# Fitting a minibinder to an archaeal L-threonylcarbamoyladenylate synthase

The target, an L-threonylcarbamoyladenylate synthase from Archaea: MTANAARLIIGGGVVVYPTETVYGLGANALDEQAILRVFQIKKRPLDMPIFLAVSSFEMLDKVADVSSEDRVLLERLLPGPVSVLVRKRDVVPDILTAGSPLVGIRFPDHEIAQKIIDRTGPITSTSANRTGSPAPTSASEVAREIADRVDLVMDAGKCRYAKASTLLDLGKREVIRSGAGIESVLEAIS

The starting minibinder, 63 residues long: MDEREYRYLRRQLHRLMRLRRQLGINWGGDDDDDDDDEDDSEKRRRKRRLTRKIHRIVDRILE

Here is the predicted structure of the unmutated complex.
Amino acid sequence: MTANAARLIIGGGVVVYPTETVYGLGANALDEQAILRVFQIKKRPLDMPIFLAVSSFEMLDKVADVSSEDRVLLERLLPGPVSVLVRKRDVVPDILTAGSPLVGIRFPDHEIAQKIIDRTGPITSTSANRTGSPAPTSASEVAREIADRVDLVMDAGKCRYAKASTLLDLGKREVIRSGAGIESVLEAIS
Amino acid sequence: MDEREYRYLRRQLHRLMRLRRQLGINWGGDDDDDDDDEDDSEKRRRKRRLTRKIHRIVDRILE
């Protein structure tokens, strides 16, 4: 249930949630202690930034500073299986971005994820696995060491793309990592 | 923990993260073995020391 997941996140919890790419670990992306909990669960180095997910362009504007030219490009790509690297606003904690002025943003093309984020505001966007292990594409693929440490594992079946998003540095028009959505990204930045 | 201790630990965490950032940010690649440059070995030792200090503070904050 999306309402239960949202209540847990608002209360400082961590939830495994579905997207069109892979299952993610969701916590309040603006709450430093919740963010640190996600790093701890994943055994993720703090020099590896965690992205955030939004469910509307209005929410994106509250966390990112995007030029009108870049905004046109975003509207061609999002929602969708693409992560964009953009200048963050001060509300985004530095711990999330490893101190970078940039933040990675997802706008998932997934009804359940959007409904959660609509209620919670921005949540962490990172695959639901320990660092170095494969990202889960179904709820059954979420390892016990993750499942035992979160407050809820949602099951919405297999992810449509079953692979990581493409990562685009928006300001540089540069693909950093190729993944789901790469064809759309290459067309849009050409 | 009390609010004063939390604020102190949070300040130390942010200072250490700023120092750590100067050594590079990993935007989504695993830490593959770098080339074998000798200058990189000192950089790796500094990364490990800062990472350990940062993790100790994080553990304290979350405990």

The site includes a target helix bearing Glu32, Leu36 and Gln40, a loop from Arg44 to Pro49, and a stretch from Asp94 to Ser100. Nearby strands contribute Phe51, Leu85, Leu102 and Ile176. The binder has two helices joined by a loop, and it begins without a reliable placement on the target.

Every structure and outcome here is computed, and none is measured. Each variant is made from the best design so far, called the current lead, and compared with it.

## The binder's first helix and loop

What does p.Asn26Asp, which adds a negative charge to the binder's loop, achieve? Predicted affinity is about the same. Neither version settles convincingly on the target, so there are no contacts to compare.

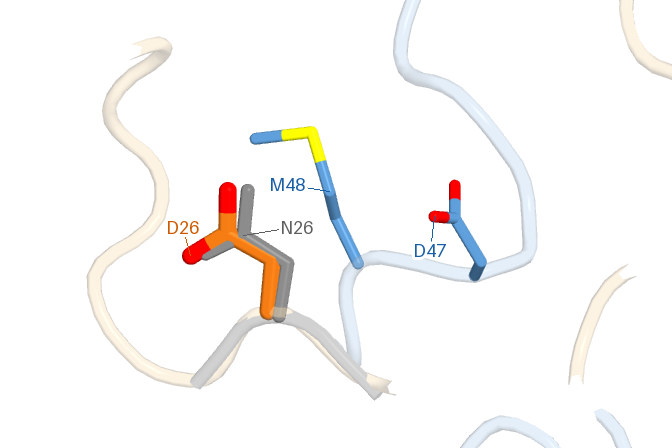
The p.Asn26Asp edit, with the old side chain gray, the new one orange, and target Asp47 and Met48 blue. Here and below, any dashes link polar atoms that lie close in one sampled model; a bond that most other predictions lack is treated as absent in the text.

Does p.Tyr6Leu, in the first helix, make a difference? The calculation has no real preference. Trading an aromatic ring for a branched hydrocarbon leaves the binder's position uncertain.

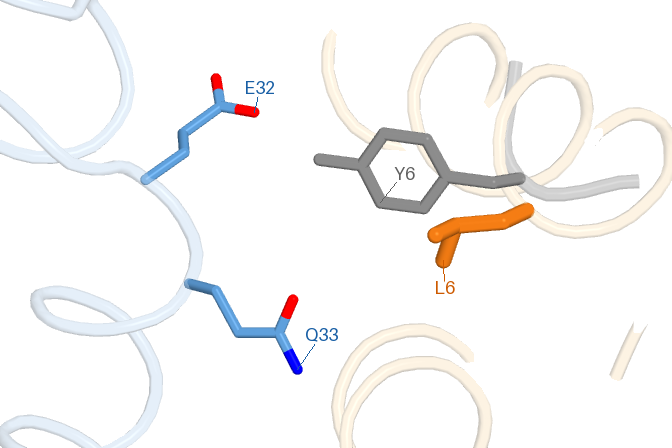
The p.Tyr6Leu edit near target Glu32 and Gln33.

How does p.His14Asp, two turns along that helix, fare? It performs much like the start in silico. A carboxylate yields no more definite a complex than the imidazole does.

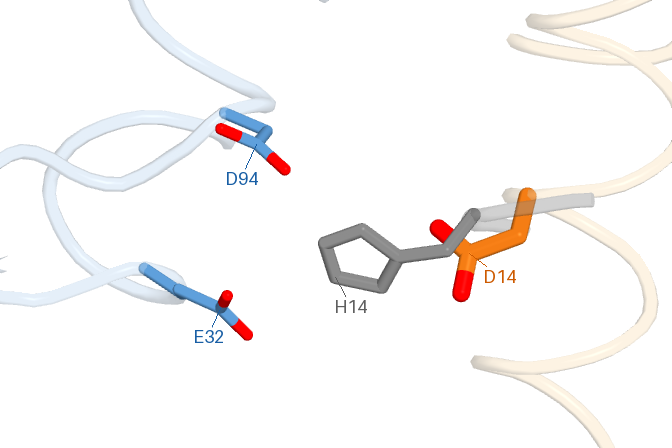
The p.His14Asp edit with target Glu32 and Asp94.

What about p.Ile25Leu, which moves a side-chain branch in the loop? Predicted affinity is essentially unchanged, and the placement stays unresolved. The starting design remains the current lead.

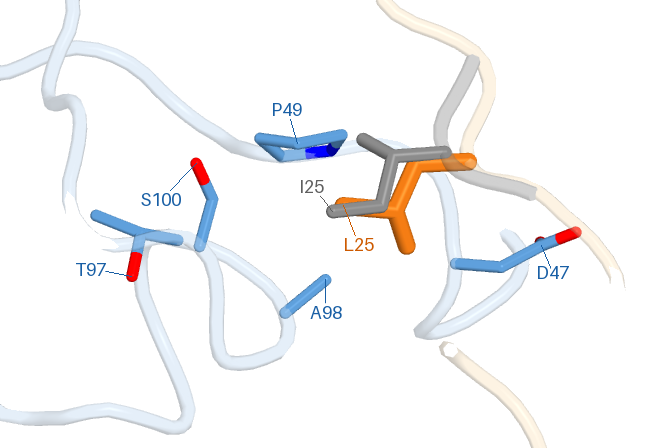
The p.Ile25Leu edit among target Asp47, Pro49, Ala98 and Ser100.

## The helices facing target Leu36, Leu46 and Ile95

What follows from p.Ile54Met, in the second helix? Predicted affinity increases greatly. The binder now has a well-defined position, with its Met54 against target Leu46. Methionine is flexible and unbranched, so it may reach this hydrophobic side chain more easily than isoleucine. This variant becomes the current lead.

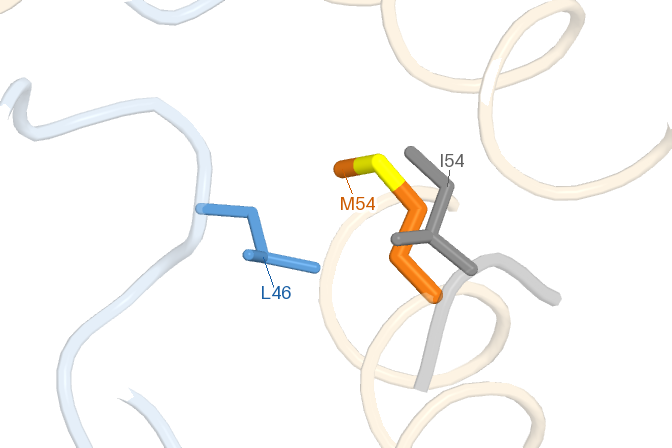
The p.Ile54Met edit beside target Leu46.

How do p.Met17Leu in the first helix and p.Gly29Arg in the loop fare together? The calculation favors them, and both are carried forward. Binder Leu17 keeps methionine's contacts with target Asp94, Ile95 and Ala98 and adds Gly99. Where glycine only grazes target Met48, Arg29 forms a salt bridge with target Glu174.

Binder His55 also settles against target Pro45 and Leu46, moving its hydrogen bond from the backbone of Arg44 to that of Leu46, while binder Thr51 leaves Pro45. Neither edit can be credited alone.

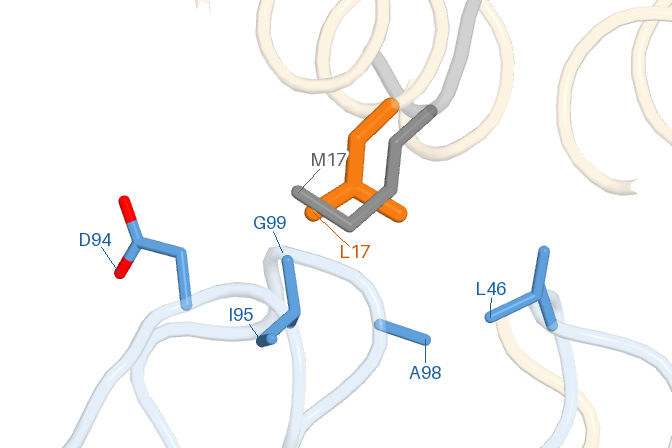
The p.Met17Leu edit with target Leu46, Asp94, Ile95, Ala98 and Gly99.

What happens with p.Leu17Pro? Predicted affinity decreases sharply. The binder shifts, and residue 17 leaves the patch around target Ile95 for Leu46 and Asp47. Binder Tyr6 and His14 lose their respective contacts with target Gln33 and Glu32. Proline lacks the backbone hydrogen that a helix needs, so it probably distorts the first helix. Leu17 stays.

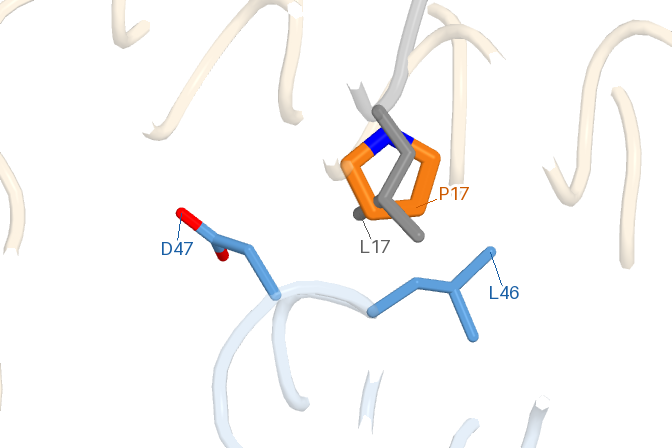
The p.Leu17Pro edit near target Leu46 and Asp47, with the old binder overlaid on the new pose.

How does p.Ile61Tyr, near the end of the second helix, compare? It underperforms in silico and is dropped. Both side chains rest on target Leu36, but binder Leu17 loses touch with target Asp94 and Gly99. The bulkier ring may alter how the helices sit.

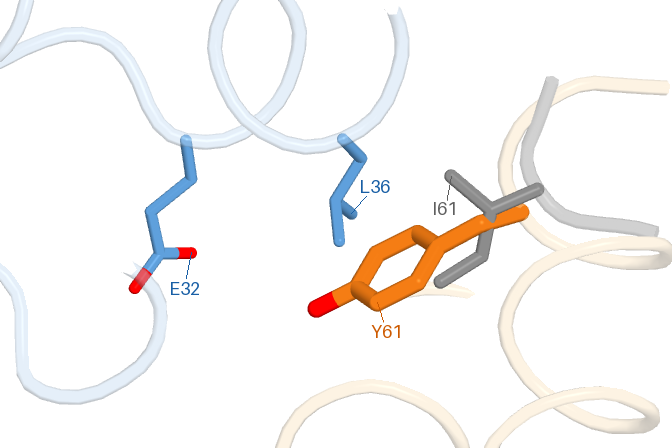
The p.Ile61Tyr edit beside target Glu32 and Leu36.

## The binder's loop and its flanking helices

What is the effect of p.Trp27Met in the loop? Predicted affinity is far lower, so tryptophan is retained. Its broad ring system spans target Pro49, Phe51, Leu85, Ser100 and Leu102, whereas methionine reaches only Ser100. A slender chain apparently cannot fill this largely hydrophobic pocket. Binder His14 and Leu17 also lose contacts, although binder Asp32 gains a hydrogen bond to the backbone of target Gly132.

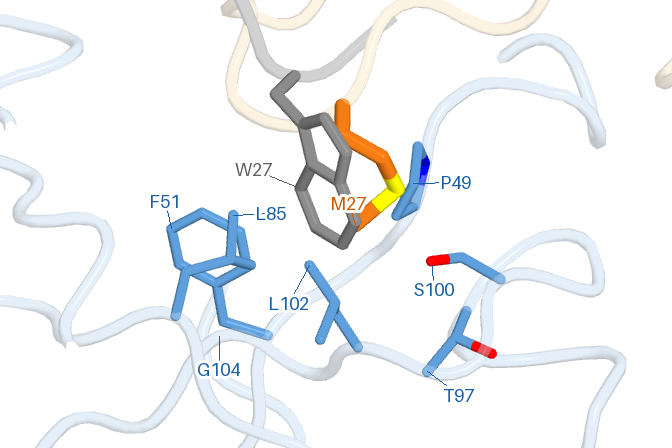
The p.Trp27Met edit among target Pro49, Phe51, Leu85, Ser100 and Leu102.

What if p.Arg20Glu in the first helix accompanies p.Asn26Trp? The pair is computed to be unfavorable and is set aside. Binder Arg20's salt bridge with target Asp47 gives way to two neighboring negative charges, though binder Lys47 now pairs with that aspartate. Binder Trp26 finds no lasting partner, where asparagine lies against target Met48. Repulsion, lost packing or both could be responsible.

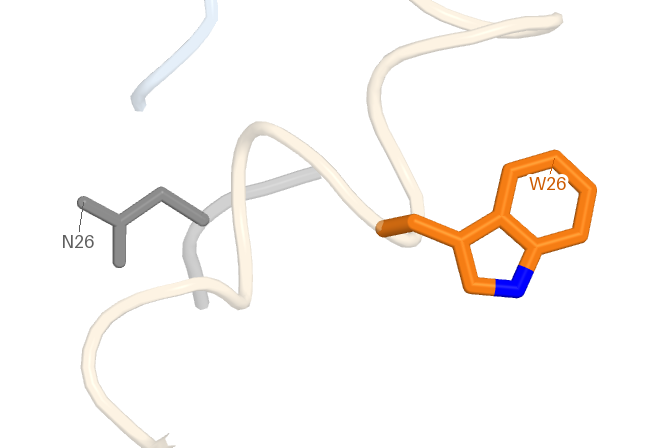
The p.Asn26Trp edit, with the old binder overlaid on the new pose and no target residue close enough to draw.

Where does p.His55Val leave the design? Predicted affinity decreases, and histidine stays. From the second helix, His55 leans on target Pro45 and Leu46 and hydrogen-bonds to the Leu46 backbone. Valine makes no consistent contact, presumably because its side chain is shorter and cannot form that bond.

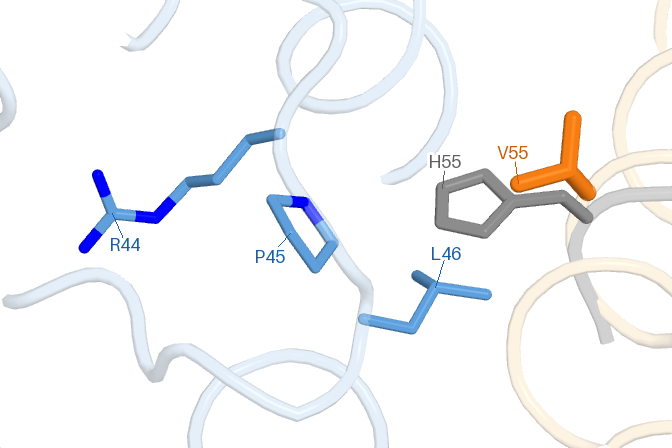
The p.His55Val edit beside target Arg44, Pro45 and Leu46.

And p.Leu13His, in the first helix? This variant is strongly disfavored by the calculation and is discarded. Binder Leu13 sits against target Leu36, but with histidine the whole binder loses its reliable placement. A polar ring seems poorly suited to this hydrophobic surface.

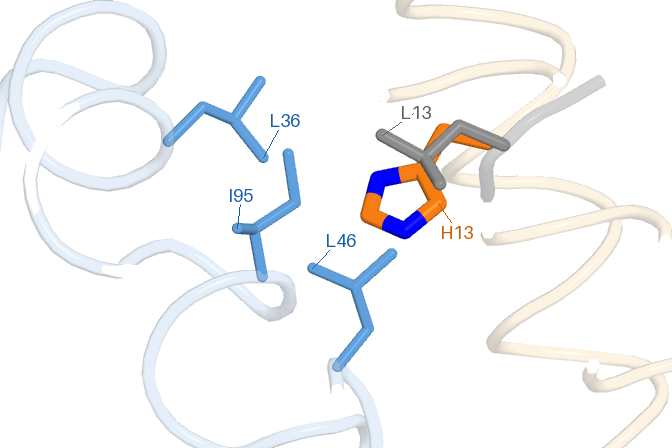
The p.Leu13His edit with target Leu36, Leu46 and Ile95.

## Around target Asp47, Gly99 and Ile176

What comes of combining p.Leu17Ile with p.Arg29His? Predicted affinity is lower, and neither edit is kept. Binder Ile17 holds on to target Ile95 and Ala98 but misses Asp94 and Gly99, while binder His29 has nothing to replace the salt bridge to target Glu174. Branching close to the backbone may fit less well at position 17, but the two effects cannot be separated.

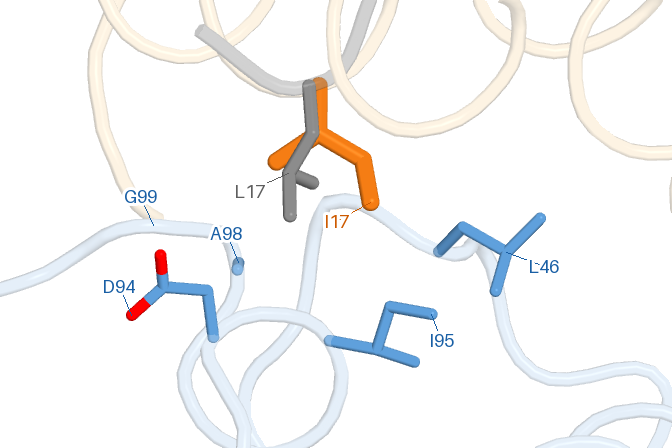
The p.Leu17Ile edit with target Asp94, Ile95, Ala98 and Gly99.

How does the design respond to p.Arg20Leu with p.Arg29Glu? Predicted affinity holds about level, and the current lead is unchanged. Both arginine salt bridges disappear, but binder Leu20 lies against target Leu46 and Asp47, and binder Lys47 pairs with that aspartate. Binder Glu29 just brushes target Arg177. The new contacts may offset the losses, or the original bridges may contribute little. Either way, neither arginine appears indispensable.

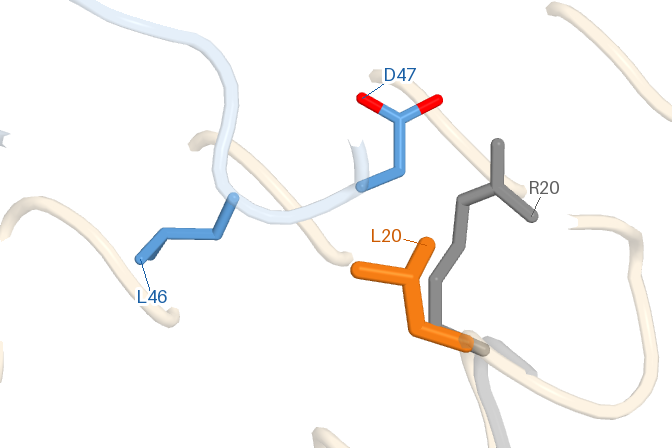
The p.Arg20Leu edit beside target Leu46 and Asp47.

What does p.Trp27Ile do? It underperforms badly in silico and is not adopted. Of tryptophan's partners on the target, isoleucine retains only Leu85, and binder Leu17 again loses target Asp94 and Gly99. Together with the methionine variant, this suggests that the pocket needs a large, flat side chain as well as a hydrophobic one.

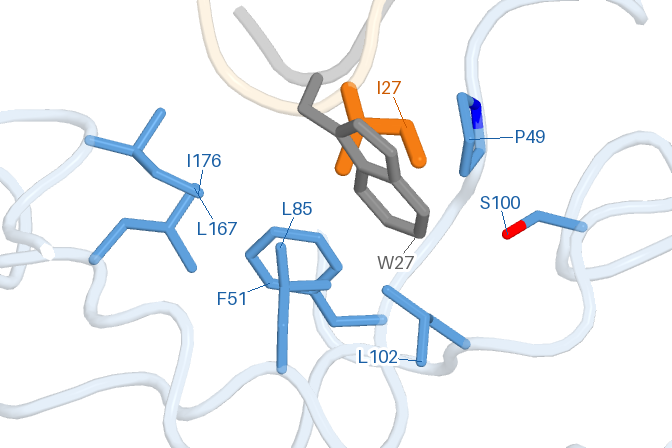
The p.Trp27Ile edit among target Pro49, Phe51, Leu85, Ser100 and Leu102.

How do the adjacent loop edits p.Gly28Glu and p.Arg29Tyr turn out? The calculation disfavors them, so the current lead stands. Binder Glu28 and Tyr29 only skim target Ile176 and Met48, respectively. The bridge to target Glu174 goes, and binder His55 slips off target Pro45. Since another variant gives up Arg29 at no net cost, the loss of glycine's flexibility may matter, though that edit is not tested alone.

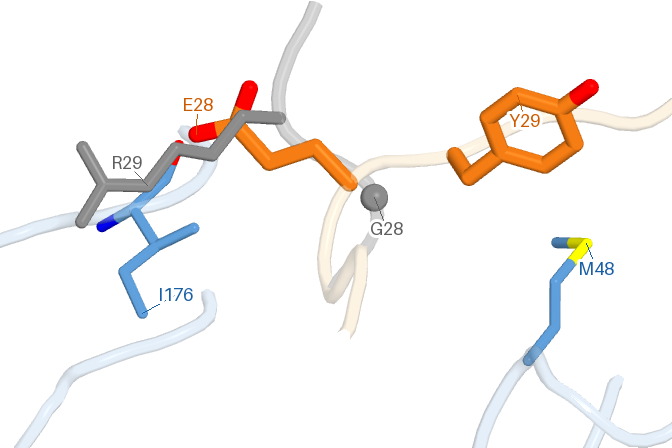
The p.Gly28Glu and p.Arg29Tyr edits near target Met48 and Ile176, with the old binder overlaid on the new pose.

What results from p.Arg21Ala, in the first helix? Predicted affinity is much higher, and this variant becomes the current lead. Alanine still touches target Gly99 but gives up arginine's hydrogen bond to its backbone, and binder Asp59 loses a hydrogen bond to target Gln40. These contacts do not explain the gain. Perhaps a small, helix-friendly residue avoids the cost of confining a long, charged chain against the target loop.

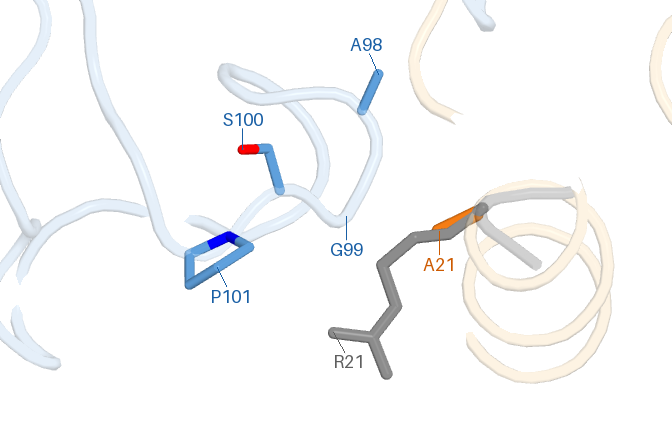
The p.Arg21Ala edit beside target Ala98, Gly99, Ser100 and Pro101.

## The interface as a whole

The best design overall carries p.Met17Leu, p.Arg21Ala, p.Gly29Arg and p.Ile54Met. Its interface is modelled with confidence, and its predicted affinity is far higher than that of the start.

Its sequence: MDEREYRYLRRQLHRLLRLRAQLGINWGRDDDDDDDDEDDSEKRRRKRRLTRKMHRIVDRILE

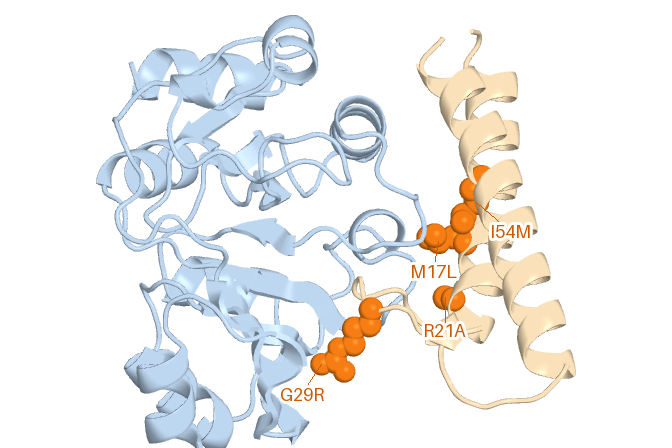
The final complex, with the target pale blue, the binder pale orange, and side chains that differ from the start as orange spheres.

The predictions favor a binder built around well-fitted hydrophobic contacts. Its loop needs a large aromatic residue, Trp27, in the target pocket lined by Pro49, Phe51, Leu85 and Leu102. Its first helix does best with Leu13 against target Leu36 and Ile95, Leu17 across the Ile95 patch, and a small Ala21 at target Gly99. On its second helix, flexible Met54 and hydrogen-bonding His55 both engage target Leu46.

Charged contacts look more negotiable. Binder Arg20 pairs with target Asp47, and binder Arg29 ends up against target Ile176, hydrogen-bonded to its backbone, yet an earlier lead tolerates their joint replacement by leucine and glutamate.

The calculations argue against proline at binder position 17, a polar ring at 13, smaller side chains at 27, valine at 55 and tyrosine at 61. More tentatively, because the evidence comes from paired edits, they also discourage placing a negative charge beside target Asp47 or replacing binder Gly28.